Researcher: A tyrosine in a loop, beside strands bearing both hydrophobic and charged side chains, marks this site on dUTP diphosphatase. The binder is an antibody Fv, numbered sequentially along each chain.

The target sequence is: MLIKFQRISAEAVIPSYAHPGDAGMDVFSTEEALIKAGERKNVRTGVKMEMPEGYAALVWDKSGLAAKDGIKTMAGVIDSGYRGEIVIVLVNLSQKDFEIKKGQKIAQMLIQKVERPEIEEAENLNESKRGEGGFGSTGLF

The starting design is: VH: QVQLVQSGAEVKKPGASVKVSCKAFGYTSDLYIIHWVRQAPGQGLEWVGWIIIIAGMTNYAQKFQGRVTMTRDTSISTAYMELSRLRSDDTAVYYCAREDLDELSLDIWGQGTMVTVSS VL: DIQMTQSPSSVSASVGDRVTIACRASESVYELLNWYQQRPGKAPQLLIYAADNLESGVPSRFSGSGSGTDFTLTINSLQPEDFATYYCQQMYDPLFTFGGGTKLEIK

Modelled complex:
Amino acid sequence: MLIKFQRISAEAVIPSYAHPGDAGMDVFSTEEALIKAGERKNVRTGVKMEMPEGYAALVWDKSGLAAKDGIKTMAGVIDSGYRGEIVIVLVNLSQKDFEIKKGQKIAQMLIQKVERPEIEEAENLNESKRGEGGFGSTGLF
Amino acid sequence: QVQLVQSGAEVKKPGASVKVSCKAFGYTSDLYIIHWVRQAPGQGLEWVGWIIIIAGMTNYAQKFQGRVTMTRDTSISTAYMELSRLRSDDTAVYYCAREDLDELSLDIWGQGTMVTVSS
Amino acid sequence: DIQMTQSPSSVSASVGDRVTIACRASESVYELLNWYQQRPGKAPQLLIYAADNLESGVPSRFSGSGSGTDFTLTINSLQPEDFATYYCQQMYDPLFTFGGGTKLEIK
Repeated sequence: MLIKFQRISAEAVIPSYAHPGDAGMDVFSTEEALIKAGERKNVRTGVKMEMPEGYAALVWDKSGLAAKDGIKTMAGVIDSGYRGEIVIVLVNLSQKDFEIKKGQKIAQMLIQKVERPEIEEAENLNESKRGEGGFGSTGLF
Repeated sequence: QVQLVQSGAEVKKPGASVKVSCKAFGYTSDLYIIHWVRQAPGQGLEWVGWIIIIAGMTNYAQKFQGRVTMTRDTSISTAYMELSRLRSDDTAVYYCAREDLDELSLDIWGQGTMVTVSS
Repeated sequence: DIQMTQSPSSVSASVGDRVTIACRASESVYELLNWYQQRPGKAPQLLIYAADNLESGVPSRFSGSGSGTDFTLTINSLQPEDFATYYCQQMYDPLFTFGGGTKLEIK
């Protein structure tokens, strides 16, 4: 399958896979931004994307930003019909201001085939091997 | 179908406080942001602030800093806005709205809560 | 704060007309600009997000355009139910701001 990216800023960096076998492609900032402690920031990527119907793009944290700098993504799912700029919503959960530089990796993105099942409300569900586990019997803890 | 339902109209005297609730129906997670927007009679829309529901983190417009508090109770899917030291120019309809984080828009709005401040 | 300026503040038009409403930001908001419709006595409803994307269920006679600081909302073939006030809103700066509104009156 083919994913198309369009630059809408000349300096935008097209998302790419850093290593063979990576599940997620790196997503880059096209701008400088300061995210104050406790603030959220909508960080532009300067790109738009096209992907086949039946797929979604899943936005995930960069582990370094999350683990070391306390920077968390808020948005998670980009539908195949979306044609706006890809914008990464970042929240600074730390007590220190964090600076984003142009061309910095700010998230990763996975392309996922998704199903759109028919949905039915049921009064009861079938039992499963996992079950609820907590039938009030000895198995709770 | 996501829906936001707000508490009923309030009449208050100057100097009092009001707490408006916004209950969410049809949600499947706590990963969302609630905005509060007010509209004085015959006036435009004015942003008051937002709350990130899962974290309880807030940001307020400067005009309301020190007088507004936004909280939530995730066990009942409800956000709150409390405005203290009310003045007559706080008379307005107060809306809650959900931010769609993928569209970056306020896509679901509550019905509004009229708060009247009069002596 | 990024100031959002709408013009005109009101407009009168006939059913079937084409109406254009302008929104200007005091500094670039790129494409992060939304349009809302508010009918009298009702909560606002999202029409357009990210400058030119129609929200689901919005009639195709509505369109948005622009980027940076200058944006327009266009209504082709005006209908009686389009009598309302229209607001732009930027979502780039975390201190979100609305335009002052444009009241559309049907002649």

Modeller: Every structure and outcome here is computed, and none comes from a measurement.

Researcher: What does heavy D102→V do in CDR-H3?

Modeller: The starting design has no reliable pose, so the aspartate's contacts are unknown. Predicted affinity rises sharply, making this mutant the best design so far. Valine rests against target G76, I78 and Y82, with a backbone hydrogen bond to Y82. This largely nonpolar patch probably prefers a compact hydrophobic group to a charge.

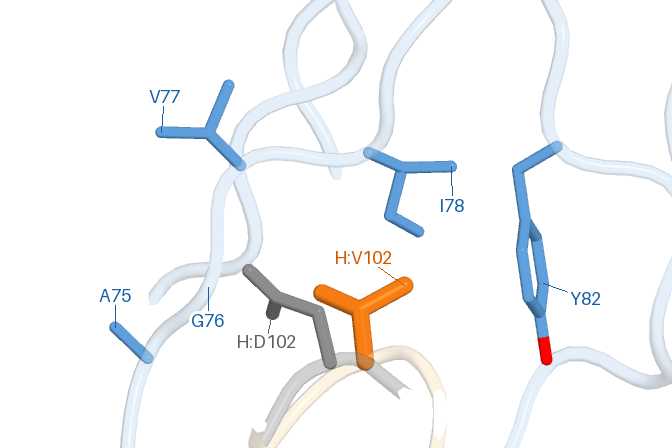
Heavy D102→V, old side chain gray and new orange, with target A75, G76, V77, I78 and Y82 in blue. These views use one predicted model apiece and draw its polar contacts as dashes; a bond that most other predictions lack is treated as absent in the text.

Researcher: Nearby, heavy L104 lies against target N42 and V87. What about L104→P?

Modeller: Predicted affinity falls steeply, so leucine stays. The mutant cannot be placed with confidence. Proline likely sacrifices the packing and distorts the loop.

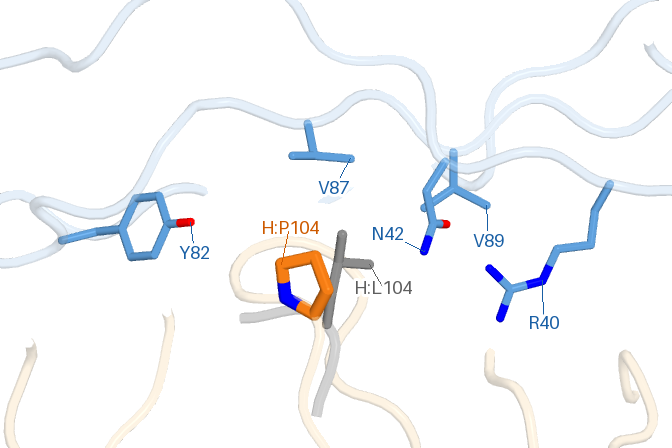
Heavy L104→P, with target R40, N42, Y82, V87 and V89.

Researcher: Light N53, in CDR-L2, grazes target R83 and G84. How does N53→Y fare?

Modeller: Predicted affinity holds level, and the edit is dropped. Tyrosine packs against both and hydrogen-bonds to the R83 backbone, while light P94 gains contact with target K41. Why these additions bring no benefit is unclear.

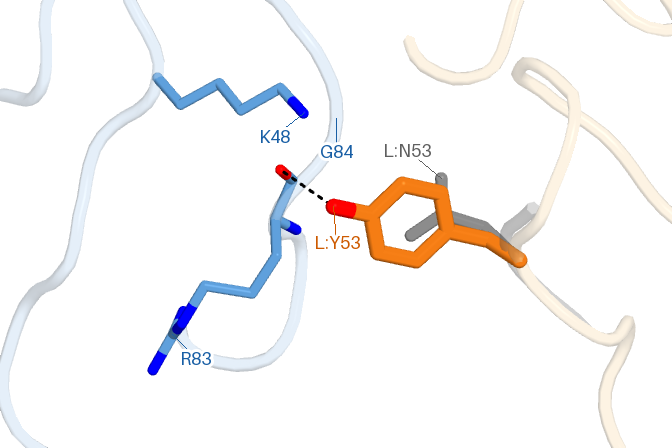
Light N53→Y, with target K48, R83 and G84.

Researcher: And light F96→D, in CDR-L3, where the ring meets target R40?

Modeller: Predicted affinity hardly moves, so F96 remains. Aspartate makes no lasting target contact, suggesting that the ring's contact is dispensable.

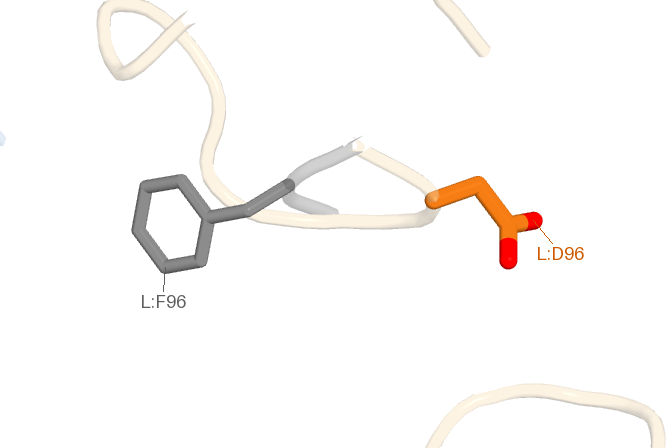
Light F96→D, with the old binder overlaid on the new pose.

Researcher: Heavy V102 covers target G76, I78 and Y82. What happens with V102→S?

Modeller: It is predicted to destabilize the complex, and valine is retained. Serine hydrogen-bonds to the target V77 backbone but loses valine's contacts, and heavy I33 leaves target R40. One polar bond apparently cannot replace that packing.

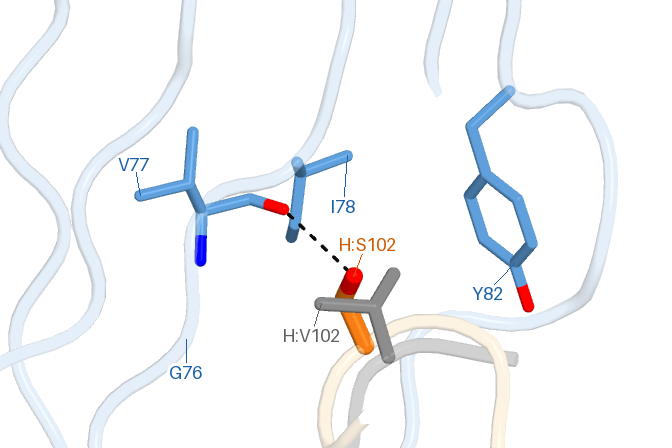
Heavy V102→S, with target G76, V77, I78 and Y82.

Researcher: Light Y92, in CDR-L3, hydrogen-bonds to target E31 and leans on target R44. What about Y92→E?

Modeller: Predicted affinity falls, so tyrosine stays. Glutamate trades both contacts for a salt bridge with target K41, which seems worth less than a ring that can both pack and donate a hydrogen bond.

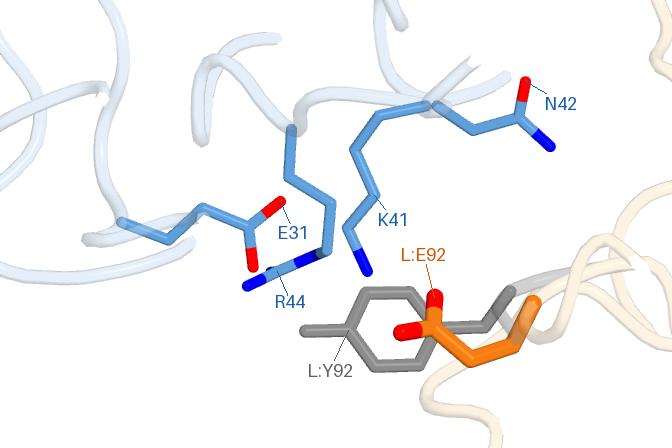
Light Y92→E, with target E31, K41, N42 and R44.

Researcher: Its neighbour, light M91, has a backbone hydrogen bond to target N42. What does M91→S do?

Modeller: Predicted affinity rises, and this becomes the best design so far. The backbone bond persists, while heavy M57 loses contact with target L93. The contacts don't explain the gain, though a smaller side chain may let CDR-L3 settle more easily.

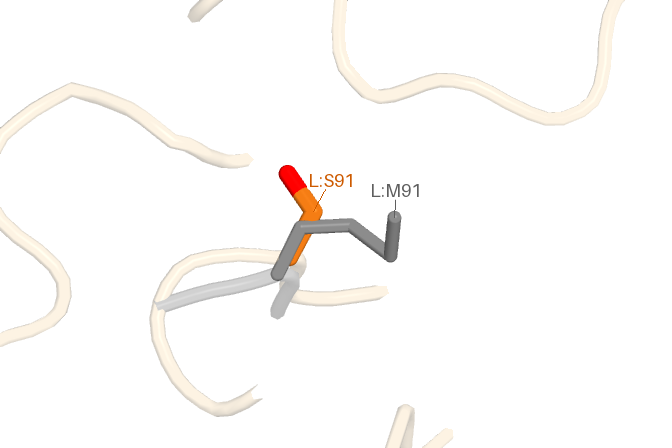
Light M91→S in close-up.

Researcher: Take heavy A55→Y and heavy E103→R together. A55, in CDR-H2, has no consistent target contact, and E103, in CDR-H3, just brushes target Y82.

Modeller: The pair is predicted to stabilize the complex, and both edits carry forward. Tyrosine reaches target M74, V91 and L93, and arginine lies against Y82. Covering the hydrophobic patch or the aromatic ring could each help, but neither edit can be credited alone.

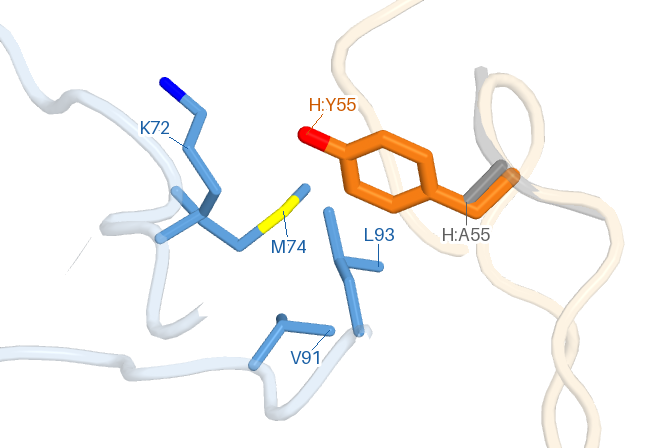
Heavy A55→Y, with target K72, M74, V91 and L93.

Researcher: What about light Y49→L with light P94→A? The framework tyrosine contacts target Y82, and the CDR-L3 proline contacts target R40.

Modeller: Predicted affinity is about the same, and neither is kept. Alanine still meets R40, leucine only skims Y82, and heavy V102 loses its backbone bond to Y82. The interface seems to tolerate those losses.

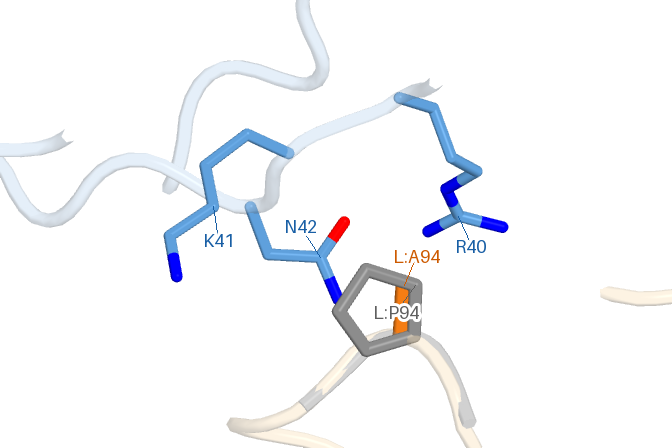
Light P94→A, with target R40, K41 and N42.

Researcher: Heavy M57, in CDR-H2, spans target G38, E39 and V91. How does M57→L compare?

Modeller: Predicted affinity is essentially unchanged, so methionine remains. Leucine keeps only G38, while heavy I33 picks up target M74, perhaps in compensation.

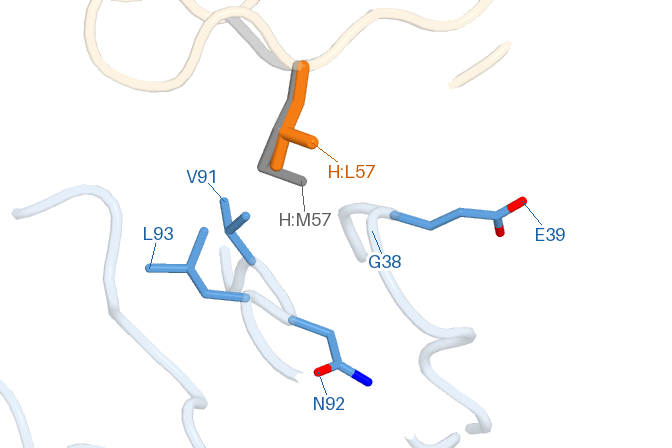
Heavy M57→L, with target G38, E39, V91, N92 and L93.

Researcher: And heavy I52→W with light P94→T? I52, in CDR-H2, sits on target M74 and V91, and P94 on target R40.

Modeller: Together they are predicted to destabilize the complex, so both are dropped. Those contacts survive and tryptophan adds R40, leaving no obvious cause. The large ring may crowd the interface, but threonine could also be responsible.

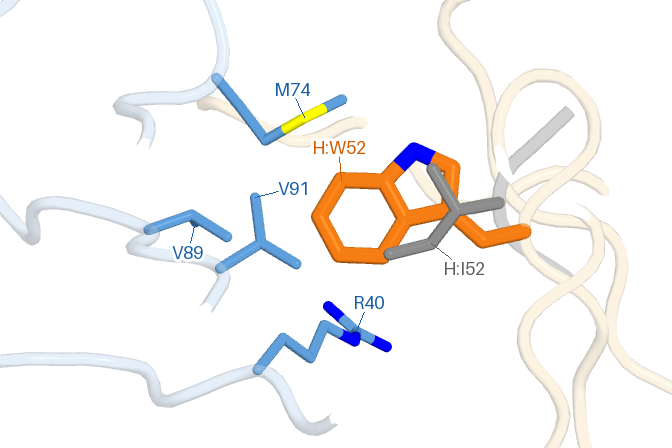
Heavy I52→W, with target R40, M74, V89 and V91.

Researcher: Light E31, in CDR-L1, forms a salt bridge with target K48. What follows from light E31→S?

Modeller: There is little change in predicted affinity, and glutamate stays. Serine finds no steady partner, so the bridge probably contributes little, as is common when water competes for the charges.

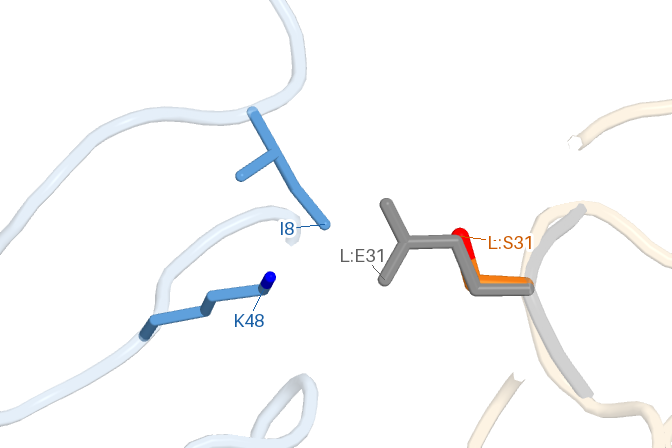
Light E31→S, with target I8 and K48.

Researcher: What about heavy V102→R, replacing the valine on target G76, I78 and Y82?

Modeller: Predicted affinity falls, and valine keeps its place. Arginine preserves the I78 and Y82 contacts and hydrogen-bonds to the target V87 backbone, but gives up G76. Heavy Y55 also loses target V91, and heavy M57 loses target E39. Taken with aspartate and serine, this suggests a spot suited to something small and nonpolar.

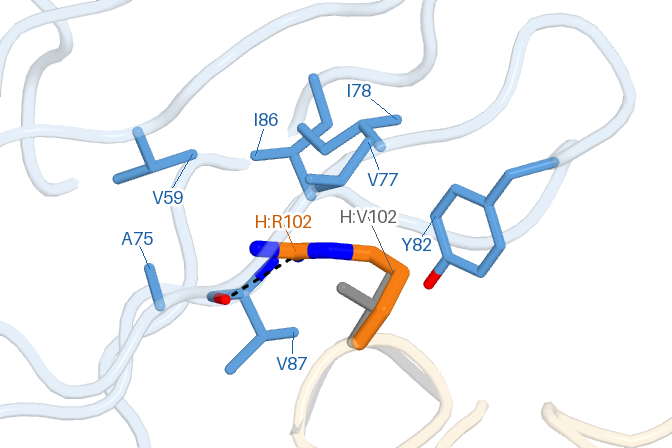
Heavy V102→R, with target residues including V77, I78, Y82 and V87.

Researcher: Heavy H35, in CDR-H1, only just reaches target R40. What does H35→E do?

Modeller: Predicted affinity stays roughly level, so histidine is retained. Glutamate forms a salt bridge with R40, and heavy I33 gains target M74. Heavy E99 already pairs with R40, so a second acid may only just repay the cost of shedding its water.

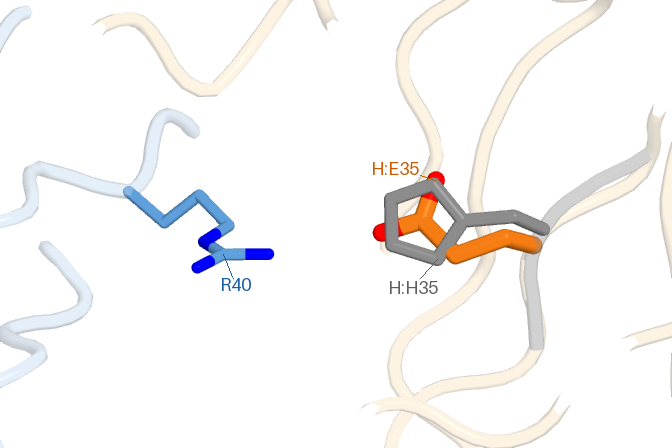
Heavy H35→E, with target R40.

Researcher: Which design is best overall?

Modeller: The one carrying heavy A55→Y, D102→V and E103→R with light M91→S. Its predicted affinity is far above that of the start, and its interface is modelled with confidence.

Its sequence is: VH: QVQLVQSGAEVKKPGASVKVSCKAFGYTSDLYIIHWVRQAPGQGLEWVGWIIIIYGMTNYAQKFQGRVTMTRDTSISTAYMELSRLRSDDTAVYYCAREDLVRLSLDIWGQGTMVTVSS VL: DIQMTQSPSSVSASVGDRVTIACRASESVYELLNWYQQRPGKAPQLLIYAADNLESGVPSRFSGSGSGTDFTLTINSLQPEDFATYYCQQSYDPLFTFGGGTKLEIK

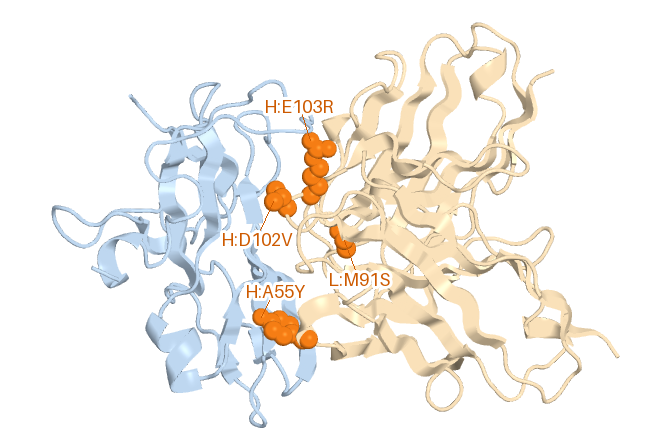
The final complex, target pale blue and binder pale orange, with side chains that differ from the start as orange spheres.

Researcher: What does this target want from a binder?

Modeller: The predictions favor nonpolar packing from CDR-H3: a compact valine at heavy 102 against target G76, I78 and Y82, and leucine at heavy 104 against target N42 and V87. They also favor tyrosine at light 92 for target E31 and R44, and a small serine at light 91. Heavy Y55 and R103 are favored as a pair, the first joining heavy I52 over target M74 and V91, the second lying on target Y82. Target R40 is met by the charge of heavy E99 and by packing from heavy I33, heavy W50 and light P94.

The predictions argue against charged or polar residues at heavy 102, proline at heavy 104, glutamate at light 92, and tryptophan at heavy 52 combined with threonine at light 94. Added salt bridges and hydrogen bonds bring no predicted gain by themselves here, so avoid trading well-fitted packing for them.